Side-chain swaps in a nanobody modelled against an actinomycete cupin

The target is a cupin from Actinomycetes, possibly one domain of the protein.

Target sequence: MPIHSKSFEEPDERRSPEKTTVDVVKLPGASVARITFQPGWRWSECIRPVVGGESCQVRHVGTLISGEMEVVHDDGAKAHVTRGIAYVIEPGHDAWVVGDEPVVGLEFESQAAETYAKG

Starting nanobody, numbered sequentially rather than by an antibody scheme: DVQLVESGGGLVQAGGSLRVSCAASGRTSSLYAMGWFRQAPGKEREFVAAISLRTGTTYYADSVKGRFTISRDSAKNTVYLQMNSLKPEDTAVYYCAADNFRFFGVSIVESEYDYWGQGTQVTVSS

Folding the sequences together gives this model.
Amino acid sequence: MPIHSKSFEEPDERRSPEKTTVDVVKLPGASVARITFQPGWRWSECIRPVVGGESCQVRHVGTLISGEMEVVHDDGAKAHVTRGIAYVIEPGHDAWVVGDEPVVGLEFESQAAETYAKG
Amino acid sequence: DVQLVESGGGLVQAGGSLRVSCAASGRTSSLYAMGWFRQAPGKEREFVAAISLRTGTTYYADSVKGRFTISRDSAKNTVYLQMNSLKPEDTAVYYCAADNFRFFGVSIVESEYDYWGQGTQVTVSS
Repeated sequence: MPIHSKSFEEPDERRSPEKTTVDVVKLPGASVARITFQPGWRWSECIRPVVGGESCQVRHVGTLISGEMEVVHDDGAKAHVTRGIAYVIEPGHDAWVVGDEPVVGLEFESQAAETYAKG
Repeated sequence: DVQLVESGGGLVQAGGSLRVSCAASGRTSSLYAMGWFRQAPGKEREFVAAISLRTGTTYYADSVKGRFTISRDSAKNTVYLQMNSLKPEDTAVYYCAADNFRFFGVSIVESEYDYWGQGTQVTVSS
């Protein structure tokens, strides 16, 4: 079957730490996550309590549907991400929602990228 | 699915060392992290250590930092916990756990881990 689809309303995985919802749908050779961060969200306050380390060590590839977010890397580099901006955020960062609008975004992972990363 | 089997538990005198192992089998290619939790009699299960299977980055509870070392052998899908300078309060059942949810990174909270072993008893005598 050459076309596969699945609703984020019936996710394969859902996690909801403070001010956060991540819905993951798994497709052949890929996964897509819908992320939702409420106003006041900050990785170091909302996610760090459920993970280890000083900063986020996950590489993110995605885009925002709505809201605004600031990202800061351990080396001081900064970016402001808004609706319609696609991003790659390398490991070693903190991030937070800007303003009163929730951040909603999509993040992507493909089998080909995962295979190459295994080295 | 994924099966986790711990080994290496036993009785050891205070100040001694012990190494516990956890072998993963089944659909292990999807795993993101493996770690150790422990439960002492009458207490809730608590985080001990974890390692990222993608980067090798390690994480430790404050109570074991500097005394315990987590490591992995990717060729054998095995994670080790080297426990040095053991104290009577380290006495517990040690559980291996594994997680395939990458979007937050390596978790230190047990509710985020999907797969669990049966546990291995570690007893530290005074």

Every structure and binding outcome described here is computed, not measured.

Round 1 puts asparagine in place of Gly105, a CDR3 residue that grazes the target's Val51 and Val58. The predicted effect on binding is strongly unfavorable. The variant cannot be placed reliably, and the starting design remains the incumbent. The loop may need glycine's small size or backbone freedom here.

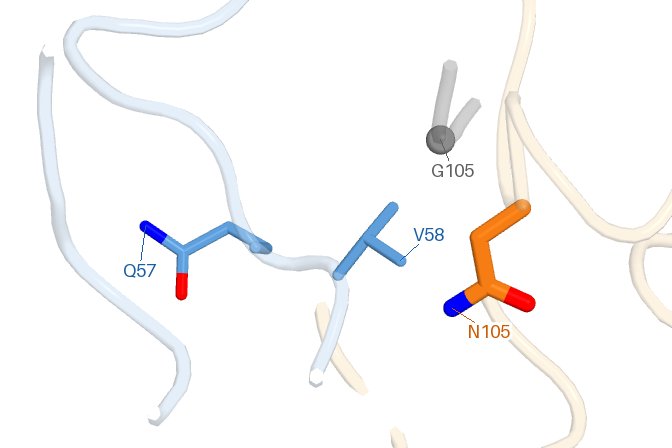
Asparagine in place of Gly105 near target Gln57 and Val58, with the old side chain gray, the new orange and target residues blue. Throughout, dashed lines are the polar contacts of just the one model drawn; the text follows the consensus of the predictions, so the two can differ.

Round 2 tests phenylalanine in place of Ile108, a CDR3 residue that forms a backbone hydrogen bond with target Val50 and rests against Val51. With this swap, the binder is predicted to grip the target worse. Its position becomes uncertain, perhaps because a rigid ring fits poorly where the backbones meet. Isoleucine stays.

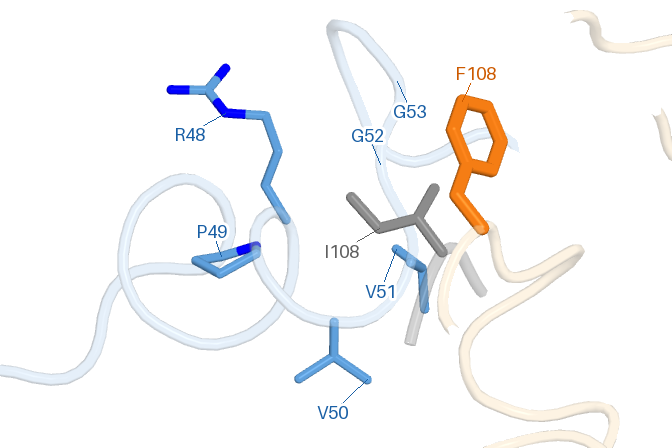
Phenylalanine in place of Ile108, with target residues Arg48 to Gly53.

Round 3 places valine instead of Ser107, which hydrogen-bonds from CDR3 to the backbone of target Val50. In the model, the swap appears to boost binding greatly, and the variant becomes the incumbent. Val107 loses that bond and only brushes target Val50 and Val51, so contacts alone do not explain the gain. Valine's preference for an extended backbone may steady this stretch of CDR3.

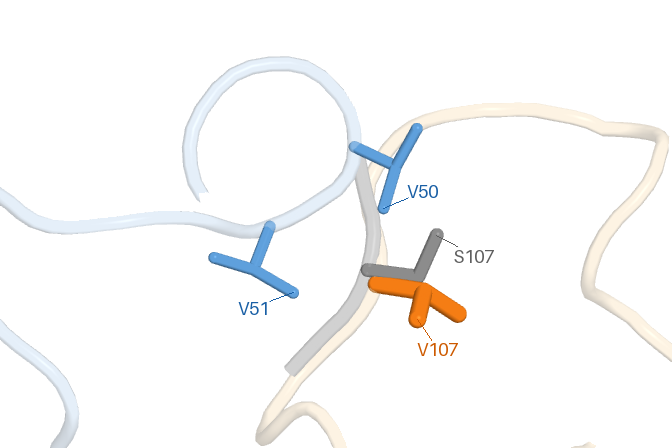
Valine in place of Ser107, beside target Val50 and Val51.

Round 4 combines CDR3 swaps: isoleucine in place of Phe101, phenylalanine in place of Val106, tyrosine in place of Val109 and histidine in place of Asp114. On the target, Phe101 covers Glu13, Arg15, Val22 and Val24, Val106 makes a backbone hydrogen bond with Gly52, and Val109 touches Val50. Asp114 forms a salt bridge with target Arg15, near the like-charged Glu13. The variant is expected to bind far worse and is dropped. No dependable complex emerges, and no swap can be blamed individually.

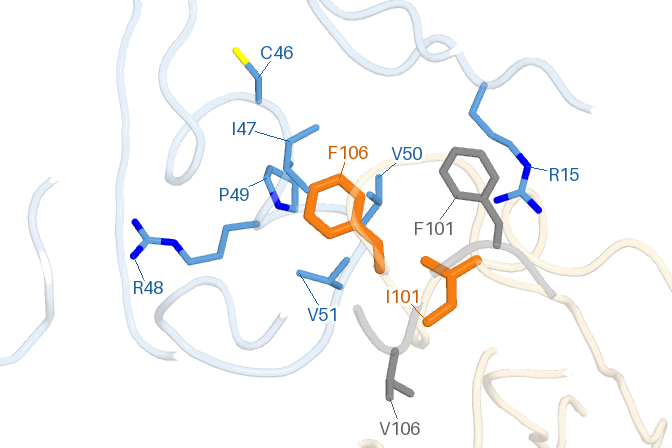
Phenylalanine in place of Val106 and isoleucine in place of Phe101, overlaid on the earlier pose, with target Arg15 and Cys46 to Val51.

Round 5 evaluates tryptophan in place of Phe103, a CDR3 residue lying against target Val22, Val24, Ala33 and Glu107. The computed call is neutral. Tryptophan keeps those neighbors and reaches target Glu109, suggesting room for a larger ring but little reward. The incumbent stands.

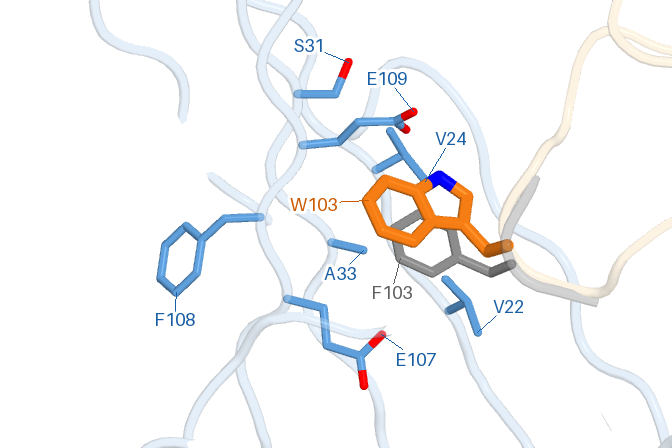
Tryptophan in place of Phe103, with target Val22, Val24, Ala33, Glu107 and Glu109.

Round 6 introduces glutamine in place of Arg54 in CDR2, with valine in place of Phe101, tyrosine in place of Arg102 and arginine in place of Gly105. Both original arginines form salt bridges with target Glu109, while Phe101 and Gly105 sit as already described. With these swaps, the modelled grip is far weaker, and none is kept. The binding arrangement is unresolved. Lost charge pairing, a missing ring and added bulk at position 105 could each contribute.

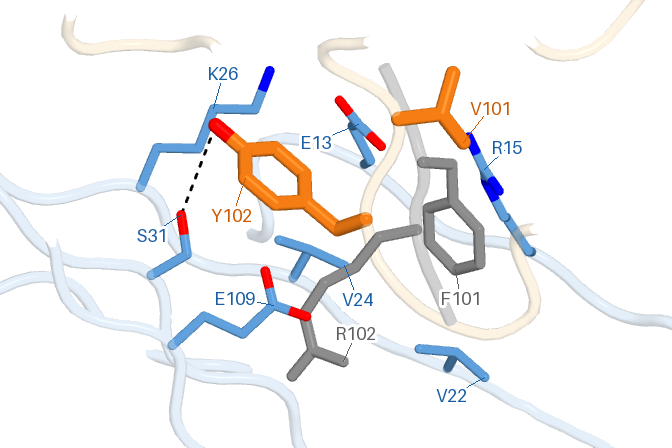
Tyrosine in place of Arg102 and valine in place of Phe101, with target Glu13, Arg15, Val22, Val24 and Glu109.

Round 7 tries tyrosine in place of Glu112, a CDR3 residue that holds target Arg15 through a salt bridge and a backbone hydrogen bond. The swap appears to improve predicted binding and joins Val107 in the incumbent. Tyr112 keeps the hydrogen bond and lies against target Arg15 and Pro17. Aromatic rings pair well with arginine and proline, and the salt bridge may be dispensable because the binder's Asp99 and Asp114 also engage Arg15.

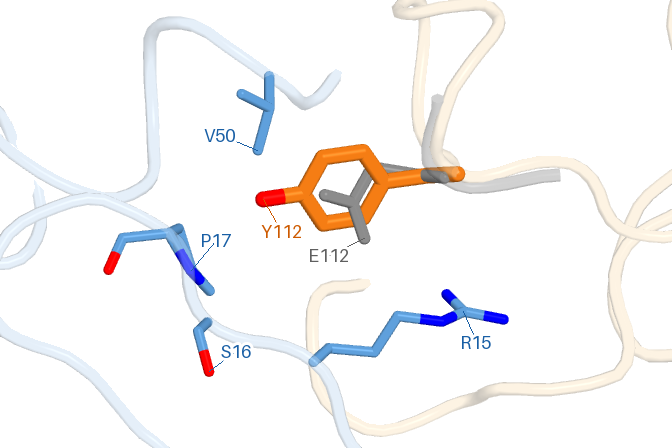
Tyrosine in place of Glu112, with target Arg15, Ser16, Pro17 and Val50.

Round 8 revisits tryptophan in place of Phe103, which in this incumbent contacts target Val22, Ile35, Phe37, His60 and Glu107. The variant is expected to bind about equally and is not adopted. Trp103 takes up the same contacts as in round 5, and the binder's Tyr112 gains target Val50. The site seems to accept a ring in more than one position.

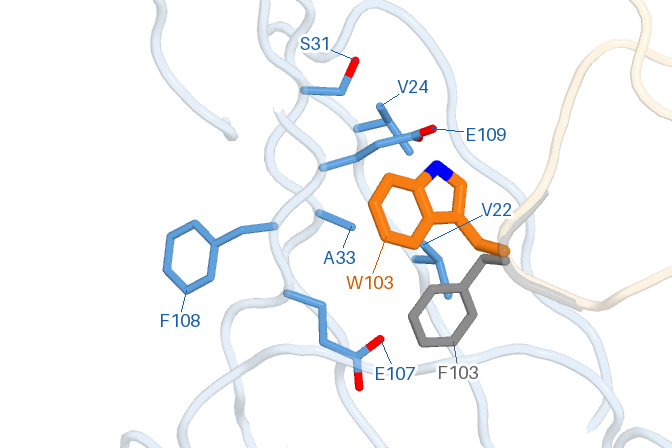
Tryptophan in place of Phe103, with target Val22, Val24, Ser31, Ala33 and Glu107 to Glu109.

Round 9 assesses tyrosine in place of Phe103, starting from those same contacts. The predicted effect is neutral, so phenylalanine stays. Tyr103 rests on target Val22, Val24 and Ala33, while the binder's Tyr112 trades target Pro17 for Val50. The ring probably matters more than the added hydroxyl.

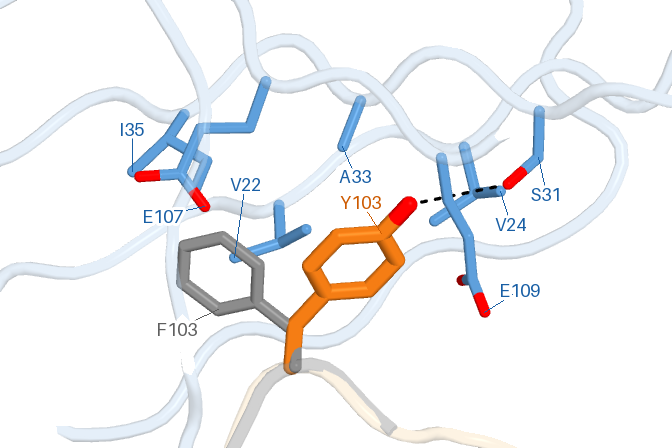
Tyrosine in place of Phe103, with target Val22, Val24, Ala33, Ile35 and Glu107.

Round 10 puts arginine in place of Ile108, which now touches target Val50 and Val51 while keeping its backbone bond to Val50. With arginine, the binder is predicted to hold the target far worse, and the swap is discarded. Arg108 retains only Val51. Although the binder's Val107 and Tyr112 pick up Val50, Val106 loses its backbone bond to target Gly52, and Tyr59 leaves Gly52 and Gly53. Together with round 2, this suggests that a compact aliphatic side chain best supports the backbone pairing.

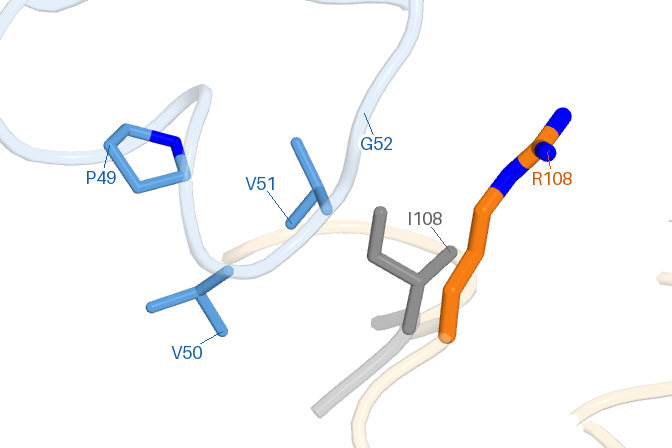
Arginine in place of Ile108, with target Pro49 to Gly52.

Round 11 tests threonine in place of Phe103, the ring set among target Val22, Ile35, Phe37, His60 and Glu107. In the model, this appears to compromise binding severely. The variant finds no reliable placement and is set aside. A small, polar side chain probably leaves this largely hydrophobic site unfilled.

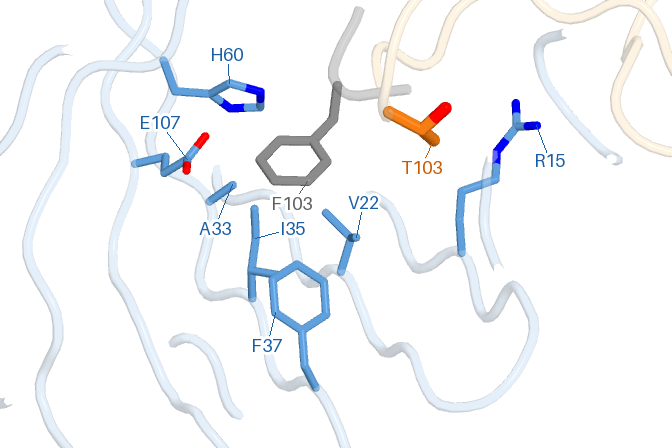
Threonine in place of Phe103, with target Val22, Ile35, Phe37, His60 and Glu107.

Round 12 tries proline in place of Phe103, in the same surroundings. This variant is predicted to bind far worse, leaving the incumbent unchanged. Its position on the target is also uncertain. Proline lacks the reach of an aromatic ring and may additionally distort the loop.

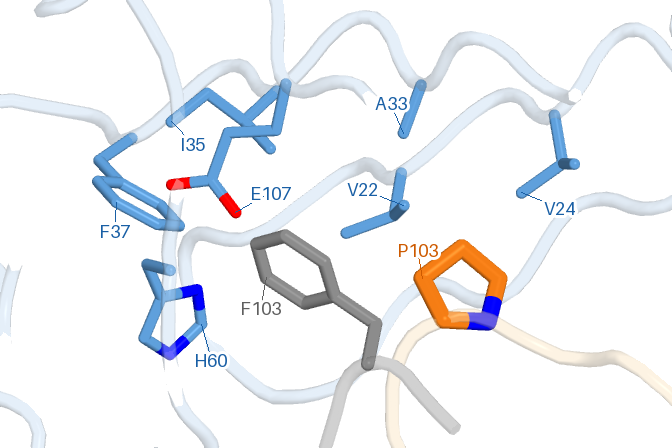
Proline in place of Phe103, overlaid on the earlier pose, with target Val22, Ile35, Phe37, His60 and Glu107.

Round 13 evaluates methionine in place of Tyr59, a CDR2 residue lying over target Gly52 and Gly53. The computed call is unfavorable, and tyrosine stays. Met59 keeps only Gly52. The binder's Val106 loses its backbone bond to that glycine, Ile108 loses side-chain contact with target Val50, and Tyr112 leaves Pro17, although Val107 and Tyr112 gain Val50. A flat ring may cover the exposed glycine backbone better and help seat CDR3.

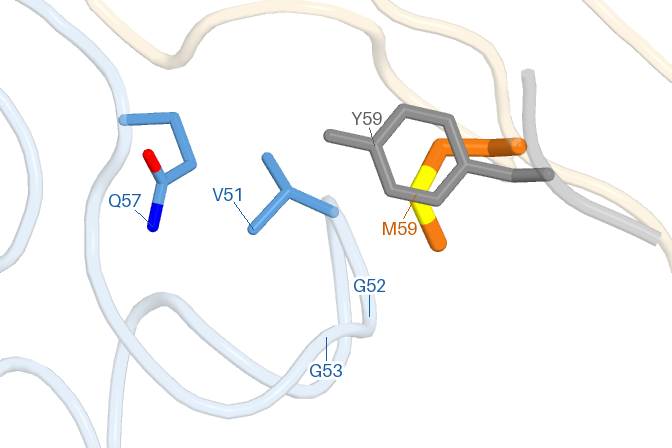
Methionine in place of Tyr59, with target Val51, Gly52, Gly53 and Gln57.

Round 14 combines tyrosine in place of Asn100, tyrosine in place of Ile108, glycine in place of Val109 and asparagine in place of Asp114, all in CDR3. Asn100 skims target Arg15 and Lys26, Ile108 and Val109 hold target Val50, and Asp114 pairs with Arg15. With this set, the predicted grip is far poorer, and the incumbent stands. The complex is too uncertain to interpret. A ring at position 108 echoes round 2, but its share cannot be separated.

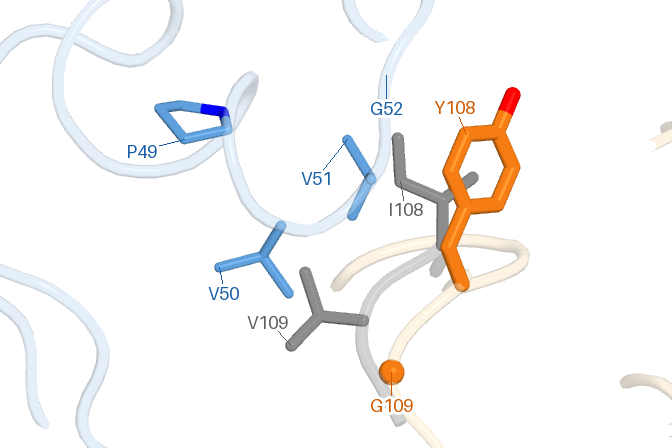
Tyrosine in place of Ile108 and glycine in place of Val109, with target Pro49 to Gly52.

Round 15 introduces asparagine in place of Asp99, arginine in place of Asn100, leucine in place of Phe101 and lysine in place of Arg102. The original CDR3 residues respectively pair with target Arg15, skim Arg15 and Lys26, cover the patch from Glu13 to Val24, and pair with Glu109. The set appears to weaken modelled binding sharply and is dropped. Asn99 makes no lasting contact, Leu101 loses target Val22, and Lys102 exchanges the salt bridge for a hydrogen bond to the backbone of target Phe108. Arg100 pairs with target Glu13 but sits near the like-charged Lys26. The binder's Val106 and Tyr112 also lose their backbone bonds. These losses plausibly outweigh the new contacts, though no single cause is isolated.

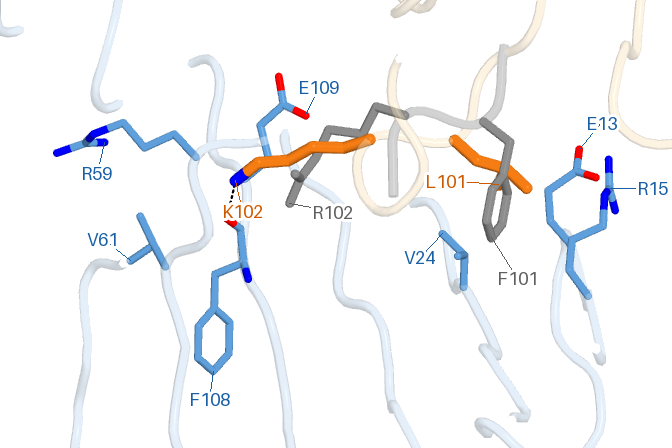
Lysine in place of Arg102 and leucine in place of Phe101, with target Glu13, Arg15, Val24, Phe108 and Glu109.

Round 16 combines isoleucine in place of Arg102, tryptophan in place of Phe103, leucine in place of Phe104 and aspartate in place of Ser111, all in CDR3. Arg102 pairs with target Glu109, Phe103 sits as in round 8, Phe104 touches target Arg15, Pro17, Thr20, Val22 and Ile47, and Ser111 has no stable contact. The variant is expected to bind better and becomes the incumbent. Ile102 leans on Glu109 without a salt bridge, and Trp103 spreads across target Val22, Val24, Ser31, Ala33 and Glu107 to Glu109. Leu104 keeps Arg15 and Pro17, Asp111 makes no lasting contact, and the binder's Tyr112 shifts from Pro17 to Val50. Tryptophan alone is neutral in round 8, so smaller neighbors may let it settle better, but the credit belongs to the combination.

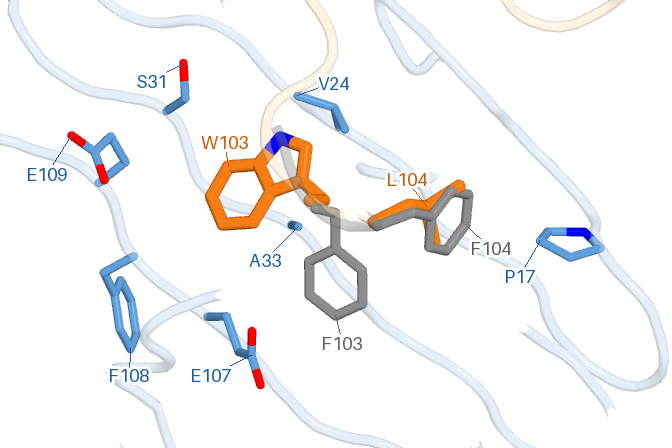
Tryptophan in place of Phe103 and leucine in place of Phe104, with target Pro17, Val24, Ser31, Ala33 and Glu107 to Glu109.

Round 17 tests leucine in place of Trp103, which spans those target strands. The predicted effect is unfavorable, and tryptophan stays. Leu103 reaches only target Ala33, suggesting that hydrophobicity without a broad ring is insufficient.

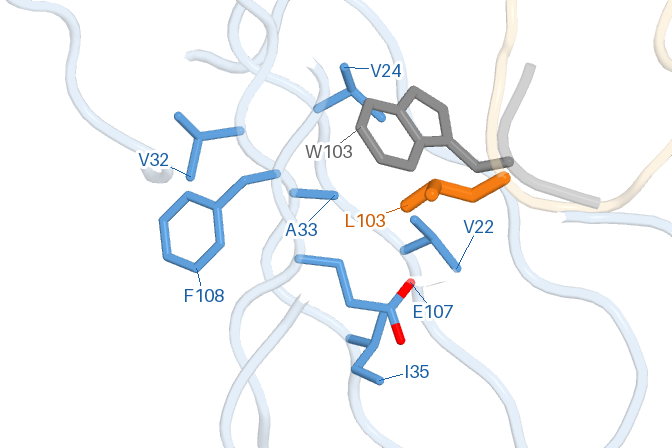
Leucine in place of Trp103, with target Val22, Val24, Ala33, Glu107 and Phe108.

The best design is the round 16 variant, carrying Ile102, Trp103, Leu104, Val107, Asp111 and Tyr112. It is predicted to bind far better than the starting nanobody, with a confidently modelled interface.

Final sequence: DVQLVESGGGLVQAGGSLRVSCAASGRTSSLYAMGWFRQAPGKEREFVAAISLRTGTTYYADSVKGRFTISRDSAKNTVYLQMNSLKPEDTAVYYCAADNFIWLGVVIVEDYYDYWGQGTQVTVSS

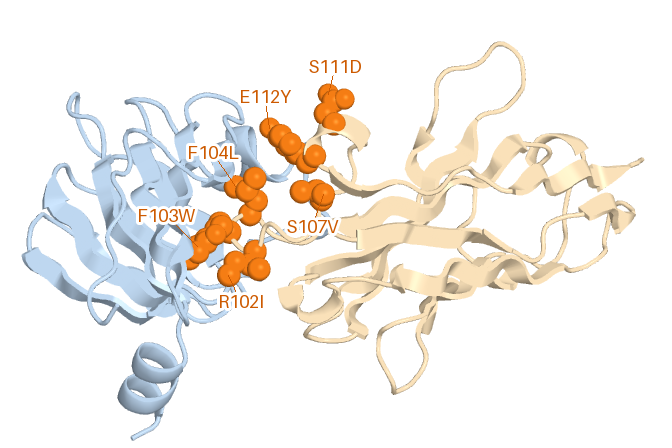
The final complex, with the target pale blue, the binder pale orange and side chains that differ from the start as orange spheres.

The predictions favor an interface carried mainly by CDR3. Against the target's strands around Val22, Val24 and Ala33, they favor an aromatic ring at binder position 103 over leucine, threonine or proline. Along the target's Val50 to Gly52 loop, they favor backbone pairing through binder residues 106 and 108, with valine at 107, isoleucine at 108 and the ring of Tyr59 alongside. At target Arg15, they favor tyrosine over glutamate at binder position 112, with Asp99 and Asp114 supplying salt bridges. Those aspartates, Phe101, Val109 and Arg54 are changed only within unfavorable combinations, so keeping them is prudent, though their individual value is untested. Positions 102 and 104 accept aliphatic side chains in the company of Trp103. The predictions weigh against asparagine in place of Gly105, bulky or charged residues at 108, and swaps that loosen the backbone bonds to the target loop.